# Mutating a minibinder against a 4Fe-4S dicluster protein

The target is a 4Fe-4S dicluster domain-containing protein from a Deltaproteobacteria bacterium.

Target sequence: MMDKALVINPEKCTGCHSCEMVCSLHHDGECSLILSRIGIMKTGGGGSRENIPMVCQQCRDPLCAEACVMGAISRNEETGALIVNEDLCIGCKTCVIACPLGGVLYHAMKAYAMKCDLCDGDPQCVKSCVYGALEYLPMDEWGRRKRLKGAENLVRLFDVLYR

Starting minibinder: GEDRAAIALAARAFLFIGGDDERFRNIMKRLFGLSDEQIDRLRDRAREYIKRKAFRRHMRQFLENYGGLSEDELYEVFALNFRRTIDQVFQ

The predicted pose of the binder on its target:
């Protein structure tokens, strides 16, 4: 069972794109923003640029796996990562649509779905981030509660999700 | 089925428009060329999809890492993710 998770600290992200380059290099042998399974979202907020690292959250109730009619998405029980089996994937893109986070992407050249797999427990994106925007940490109750407190300020989102 | 993909995509649009029926209708017309009647049916199905436990749990888990963003930033992220998905699926 996974005892570590990717922790995202968007306020520390400089937008340098190092995580995207090492991700594509690790998985596909070349540095490419298009082939990266992590993405830096550039928001235009308030006169300063905000950089938000966006990556699959390895969900307990994965909508992507639910959407996959081929059974191609399953959990690596040692790391907790959801893995796309290339041999079973038919490239229908339903899982790409199903993830509200945009954490499942499509590899156009190989014609299958791709997503973060935690690099089999050794996330390269974390290793490349010198700013602490990406961490790979044991999840504890205190840290989880701290991050969740911010969500309580999202009145409109809560109205949509929980009403 | 194929209806499931449309419903899931419509549900994602709700995440960044906050349930604004006019904006939802405009988006669905622009992307899919749907009639008002088709849009009403899709909207109703999308609302049911959002209420599913799996969807709510997915969003709760997302907010563990991203819930510290401002409300405007979160809506912008959902919109950008939606656009990226459209680009990958339809082009």

Every structure and binding effect described here is a computational prediction, not a measurement.

1. The binder's His58 rests against the target's Cys59, Leu63 and Pro100. Should histidine 58 to glutamine be avoided? No, it boosts predicted binding, and this mutant replaces the starting design as the baseline. Gln58 keeps Cys59 and Pro100 and trades Leu63 for Leu101, while binder Arg4 gains a salt bridge to target Glu66. A flexible amide may fit here more easily than a ring.

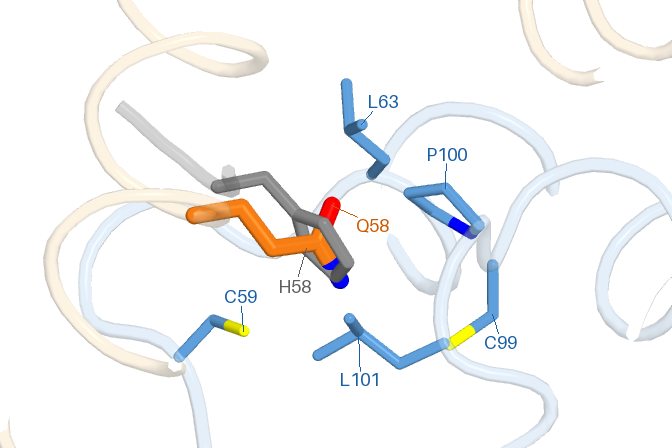
Histidine 58 to glutamine, with the old side chain in gray, the new in orange, and target Cys59, Leu63, Pro100 and Leu101 in blue. Here and below, any dashes link polar atoms that lie close in one sampled model; the text counts only contacts that most of the models share.

2. Binder Arg60 only grazes target Leu148. Relative to the baseline, is the arginine 60 to glutamate mutant a tighter or a looser binder? Neither; predicted affinity is about the same, and the baseline stays. Glu60 finds no lasting partner, which may be why the charge reversal matters so little.

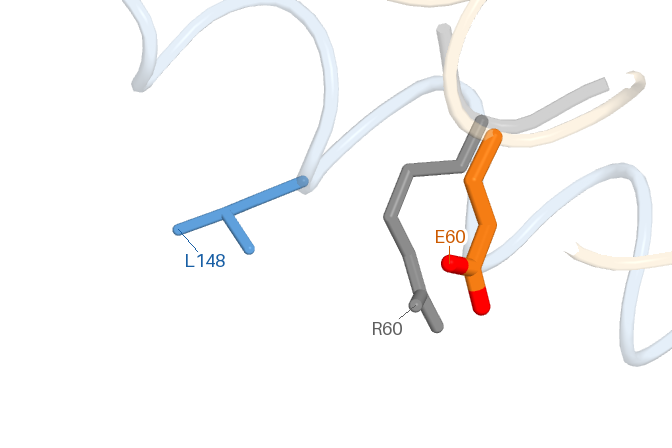
Arginine 60 to glutamate, beside target Leu148.

3. Binder Val77 lies against target Ile52 and Met54. Is valine 77 to leucine expected to increase affinity? No, little change is expected, so the baseline stands. Leucine keeps both partners and reaches target Met41, but binder Asn81 loses its packing with target Gly102. The gain and the loss may cancel.

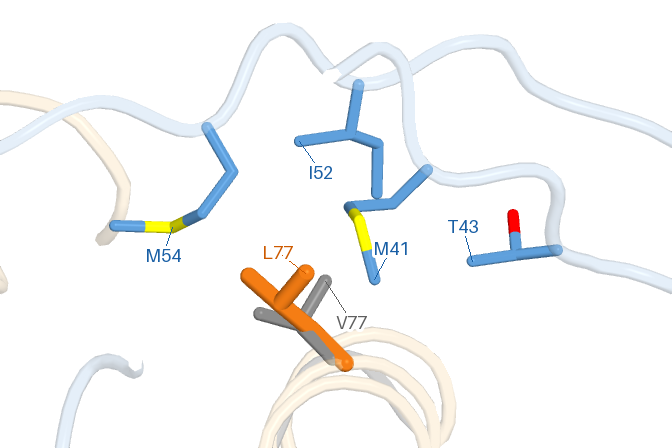
Valine 77 to leucine, among target Met41, Thr43, Ile52 and Met54.

4. Binder Ile50 meets target Tyr162 through packing and a backbone hydrogen bond, and Val77 touches target Ile52 and Met54. Suppose we combine isoleucine 50 to arginine with valine 77 to leucine. Would that be an upgrade? Yes, a predicted upgrade, and both mutations join the baseline. Arg50 keeps the Tyr162 contacts and adds a hydrogen bond to the backbone of target Leu161, while Leu77 again reaches Met41. Since the leucine alone is neutral, the arginine probably makes the difference, by itself or together with it.

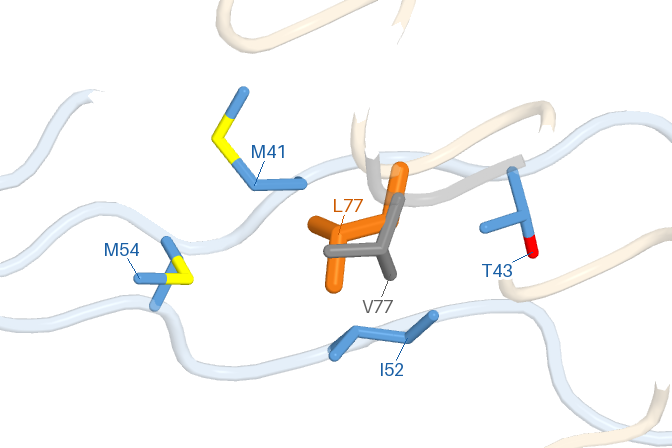
Valine 77 to leucine in the double mutant, with target Met41, Thr43, Ile52 and Met54.

5. Binder Met59 contacts target Pro100, Phe158, Leu161 and Tyr162. Does methionine 59 to isoleucine help, hurt or make no difference? It is predicted to be neutral, and methionine stays. The shorter, branched isoleucine retains only Pro100 and Phe158, which suggests that a hydrophobic side chain covering those two is enough.

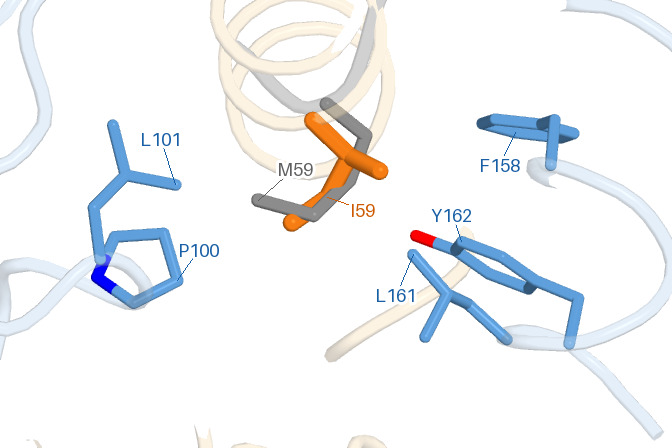
Methionine 59 to isoleucine, with target Pro100, Phe158, Leu161 and Tyr162.

6. Binder Asn65 hydrogen-bonds to target Gln57 and the backbone of Leu6 and Ile8, and sits against Val7, Ile8 and Arg147. Should asparagine 65 to histidine be avoided? Yes, predicted binding drops sharply. The mutant cannot be placed reliably on the target, so its contacts are unknown. A bulkier ring probably cannot reproduce the bonds that the small amide makes with the target's strand.

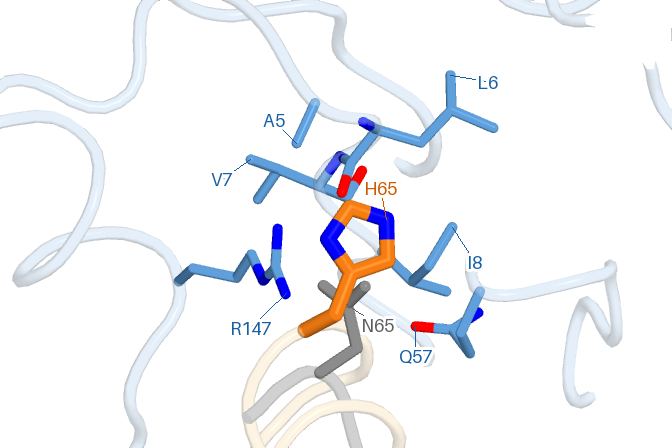
Asparagine 65 to histidine, overlaid on the baseline pose, with target Leu6, Ile8, Gln57 and Arg147.

7. Binder Phe55 touches target Leu63, Pro100 and Tyr162, while Leu69, in a binder loop, touches target Pro10, Arg49 and Ile52. Is a mutant with phenylalanine 55 to glutamine and leucine 69 to tyrosine tighter or looser than the baseline? Far looser, by prediction, and no trustworthy bound arrangement emerges. Lost aromatic packing at 55 or crowding at 69 could be responsible, but the two cannot be separated.

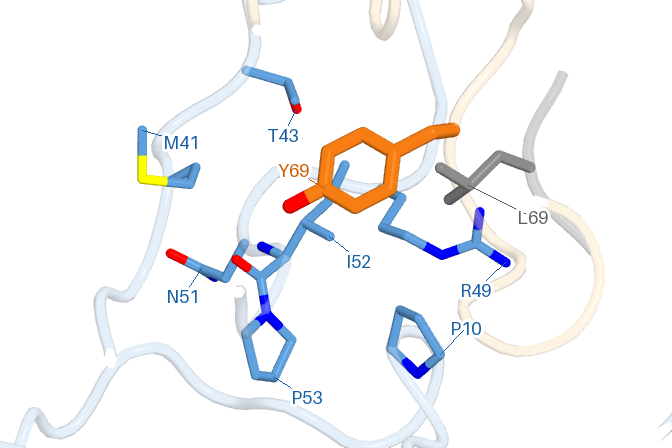
Leucine 69 to tyrosine, overlaid on the baseline pose, with target Pro10, Arg49 and Ile52.

8. Binder Leu63 nestles against target Leu157, Phe158 and Leu161, and binder Asn81 touches target Leu101 and bonds to its backbone. Is leucine 63 to isoleucine, with asparagine 81 to glutamine, expected to increase affinity? No, a large decrease is expected. Ile63 meets target Leu154 instead, and Gln81 gives up the hydrogen bond, lying against target Met41, Met54 and Gly102. Both mutations preserve chemical character, so shape seems to matter at one site or both.

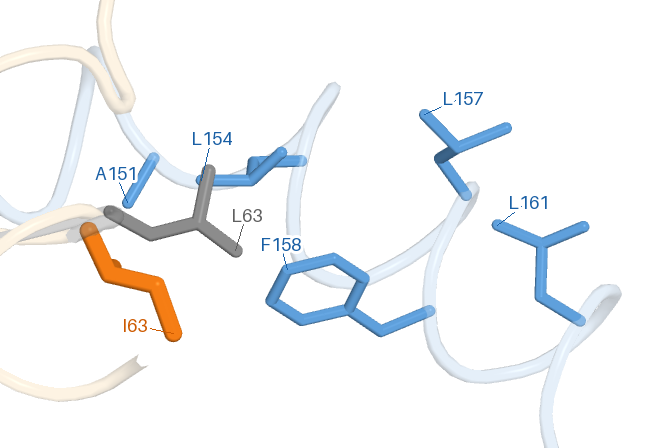
Leucine 63 to isoleucine, with target Leu154, Leu157, Phe158 and Leu161.

9. Ala8, in the binder's first helix, just brushes target Ile97 and Ala98. Suppose we change alanine 8 to arginine. Would that be an upgrade? No, a large predicted downgrade. Arg8 only skims target Thr94, the binder shifts, and binder Arg12 loses its hydrogen bond to target Val96. There may be too little room for a long, charged side chain.

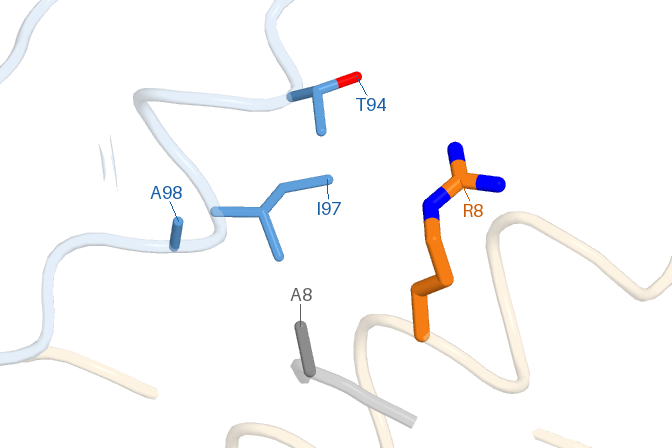
Alanine 8 to arginine, near target Thr94, Ile97 and Ala98.

10. One turn away, binder Ala5 rests on target Ile97. How does alanine 5 to leucine rate: helpful, harmful or neutral? Neutral in the prediction, so it is not carried forward. Leu5 keeps Ile97 and adds target Thr94. The position apparently has room for a larger side chain but gains little from it.

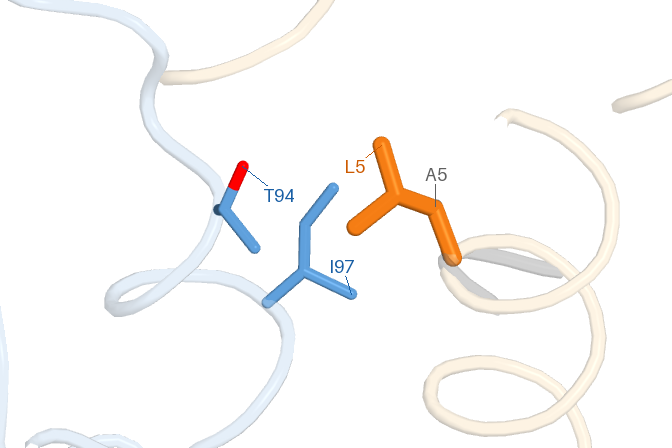
Alanine 5 to leucine, with target Thr94 and Ile97.

11. Near the end of the binder's last helix, Val89 contacts target Lys93 and Ile97. Should valine 89 to aspartate be avoided? Yes, computed binding falls steeply. Asp89 stays against Ile97 but loses Lys93, forming no salt bridge despite the opposite charges. Holding an unpaired carboxylate against a hydrophobic residue is the likely cost.

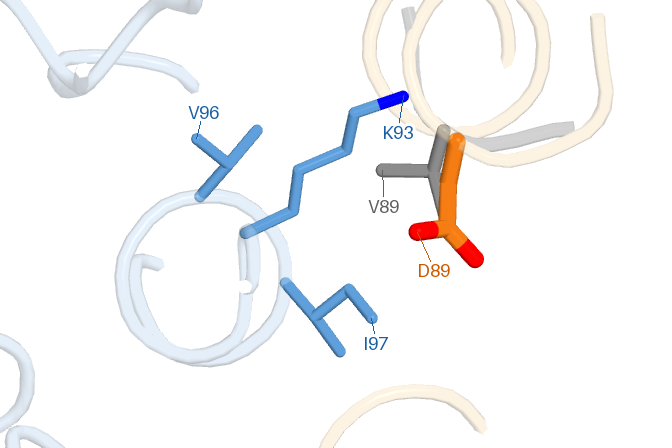
Valine 89 to aspartate, with target Lys93, Val96 and Ile97.

12. Binder Arg12 bonds to the backbone of target Val96, Ile97 and Cys99 and leans on Pro100, while binder Arg50 holds target Leu161 and Tyr162. Do arginine 12 to leucine and arginine 50 to aspartate give a tighter or a looser binder? A much looser one is predicted. The binder moves, leaving Leu12 in faint contact with Pro100 and Asp50 without a stable partner. Neither new side chain can donate hydrogen bonds to backbone carbonyls, so either mutation could contribute.

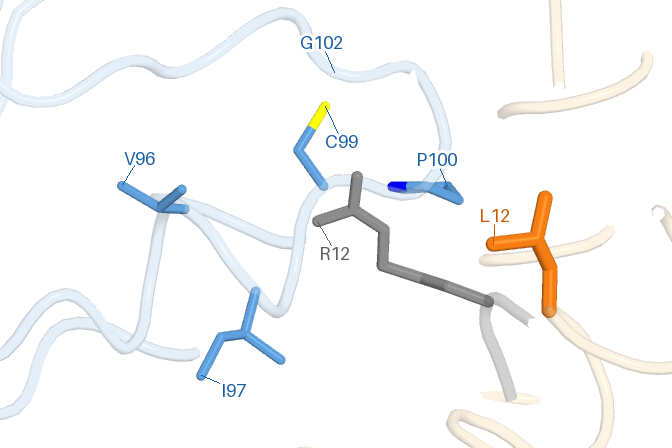
Arginine 12 to leucine, with target Val96, Ile97, Cys99 and Pro100.

13. Binder Phe62 presses against target Met54 and Leu101. Is phenylalanine 62 to tyrosine expected to raise affinity? No, it is expected to lower it greatly. The pose changes, and Tyr62 leaves Met54 to lie along target Gln57, Cys59, Pro100 and Leu101. The added hydroxyl probably does not suit the hydrophobic spot that the plain ring occupies.

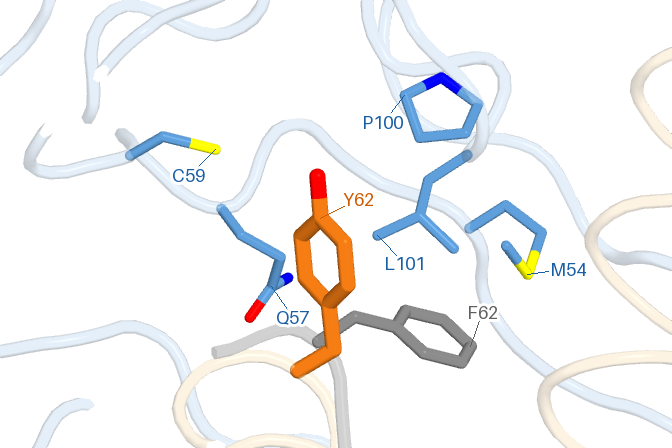
Phenylalanine 62 to tyrosine, with target Met54, Gln57, Pro100 and Leu101.

14. Binder Arg57 lies against target Asp61 and forms a salt bridge with it. Suppose we mutate arginine 57 to lysine. Is that an upgrade? No, it is a major downgrade in modelled binding. Lys57 keeps the salt bridge but not the packing, and binder Gln58 loses its hydrogen bond to the Asp61 backbone. Arginine's broad, flat tip may matter, though these modest changes do not fully explain so large a drop.

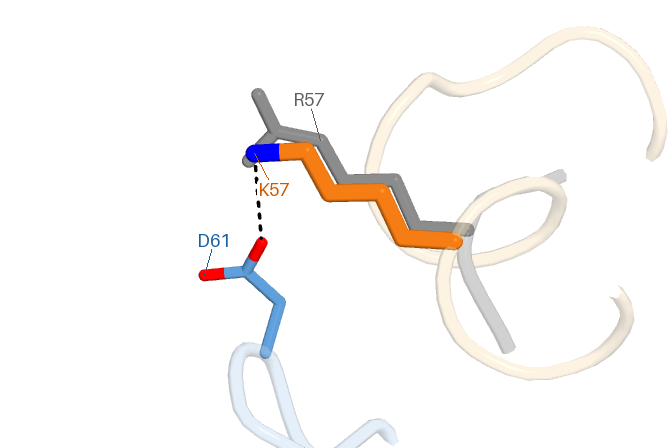
Arginine 57 to lysine, beside target Asp61.

15. Binder Glu64 forms salt bridges with target Arg60 and Arg147, and binder Glu73 pairs with target Arg49. Together, do glutamate 64 to tyrosine and glutamate 73 to tryptophan help, hurt or change nothing? They hurt predicted binding badly. Tyr64 settles against target Trp142 and Trp73 against target Glu50. Aromatic packing seems a poor substitute for the salt bridges, although each mutation's share is unknown.

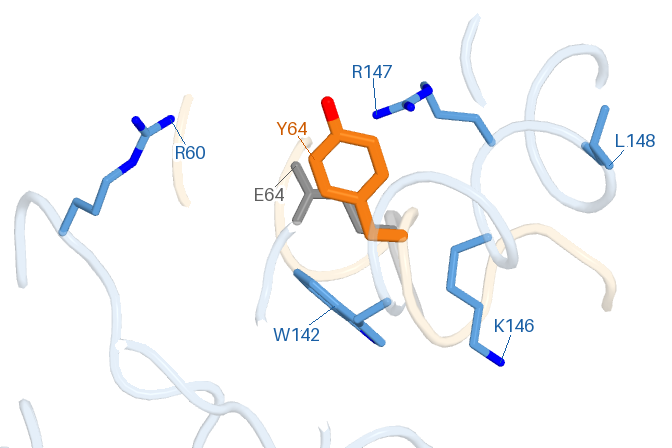
Glutamate 64 to tyrosine, with target Arg60, Trp142 and Arg147.

16. Binder Tyr66 fits against target Ile8, Ile52, Pro53 and Met54, and bonds to the Pro53 backbone. Should tyrosine 66 to glycine be avoided? Yes, predicted binding is far weaker, and no dependable pose is found. Removing the side chain presumably empties a hydrophobic site, and glycine may also loosen the binder's helix.

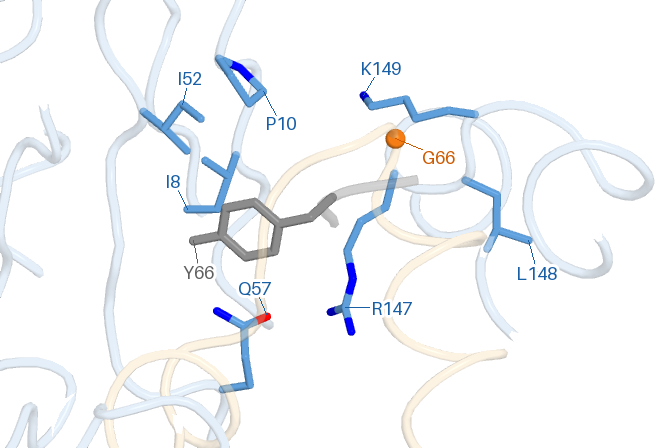
Tyrosine 66 to glycine, overlaid on the baseline pose, with target Ile8, Pro10, Ile52 and Gln57.

17. Binder Met59 touches target Pro100, Phe158, Leu161 and Tyr162, and binder Glu64 pairs with target Arg60 and Arg147. With methionine 59 to aspartate and glutamate 64 to tyrosine, is binding tighter or looser? It is computed to be far looser. Asp59 touches only target Cys59, and Tyr64 only target Gly143. A charge in a hydrophobic patch and the missing salt bridges are both plausible causes, and neither mutation is tested alone.

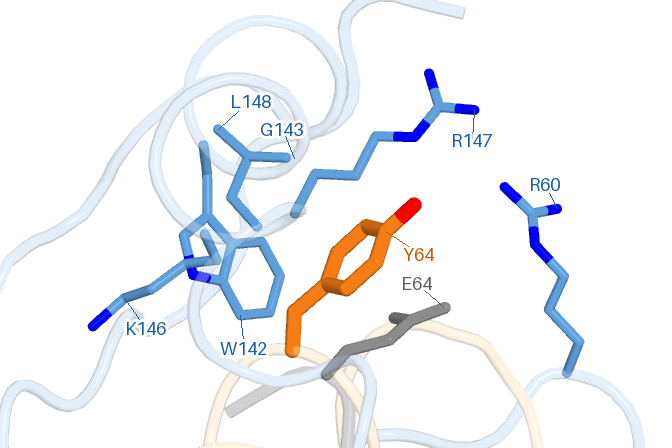
Glutamate 64 to tyrosine, with target Arg60, Gly143 and Arg147.

18. Gly18, in a binder loop, lightly meets target Arg163, while binder Leu74 contacts target Leu157 and Leu161. Is glycine 18 to tyrosine, with leucine 74 to isoleucine, expected to increase affinity? No, a steep decrease is expected. Tyr18 makes no consistent contact, and Ile74 keeps only Leu157. The loop may need glycine's flexibility, position 74 may need leucine's shape, or both.

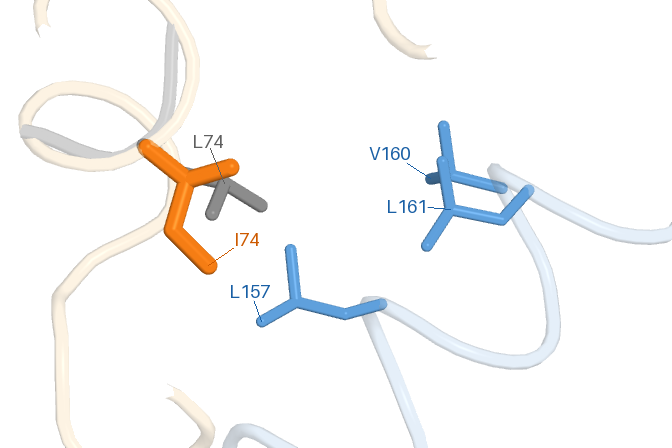
Leucine 74 to isoleucine, with target Leu157, Val160 and Leu161.

The best design is mutant 4, which carries histidine 58 to glutamine, isoleucine 50 to arginine and valine 77 to leucine. Its predicted binding is far better than that of the starting design, and its interface is modelled with confidence.

Final sequence: GEDRAAIALAARAFLFIGGDDERFRNIMKRLFGLSDEQIDRLRDRAREYRKRKAFRRQMRQFLENYGGLSEDELYELFALNFRRTIDQVFQ

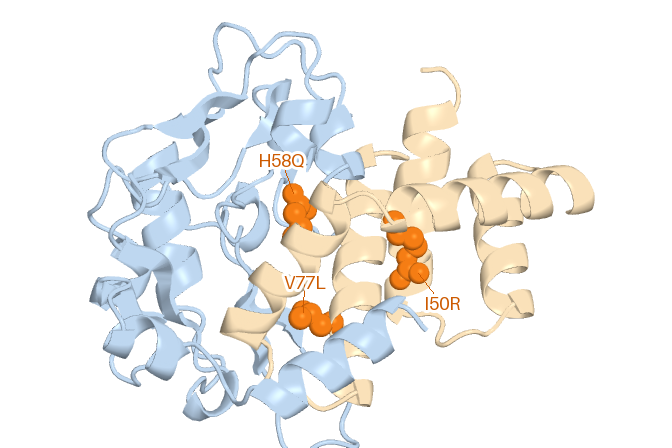
The final complex, with the target in pale blue, the binder in pale orange and the side chains that differ from the start as orange spheres.

So what does this target want from a binder? The predictions favor closely fitted hydrophobic side chains, mostly on the binder's fourth and fifth helices. The clearest cases are Phe62 against target Met54 and Leu101, Tyr66 against target Ile8 and Ile52, and Val89 against target Lys93 and Ile97. Binder Phe55, Leu63, Leu69 and Leu74 extend this surface, though they are only tested in double mutants. There is some latitude at binder positions 5, 59 and 77, where the hydrophobic replacements tried alone are neutral.

The predictions also favor polar side chains that bond to the target's backbone: a small amide at binder position 65, glutamine at 58 and, on less direct evidence, arginines at 12 and 50 and asparagine at 81. Among the charges, they prefer arginine to lysine at 57, facing target Asp61, and they suggest keeping glutamates at 64 and 73 opposite the target's arginines.

The changes they argue against in the binder are a long, charged residue at 8, a hydroxyl on the ring at 62, histidine at 65, glycine at 66 and an acid at 89. Even a chemically similar replacement can be costly, so matching the shape of a site appears to matter as much as matching its charge or hydrophobicity.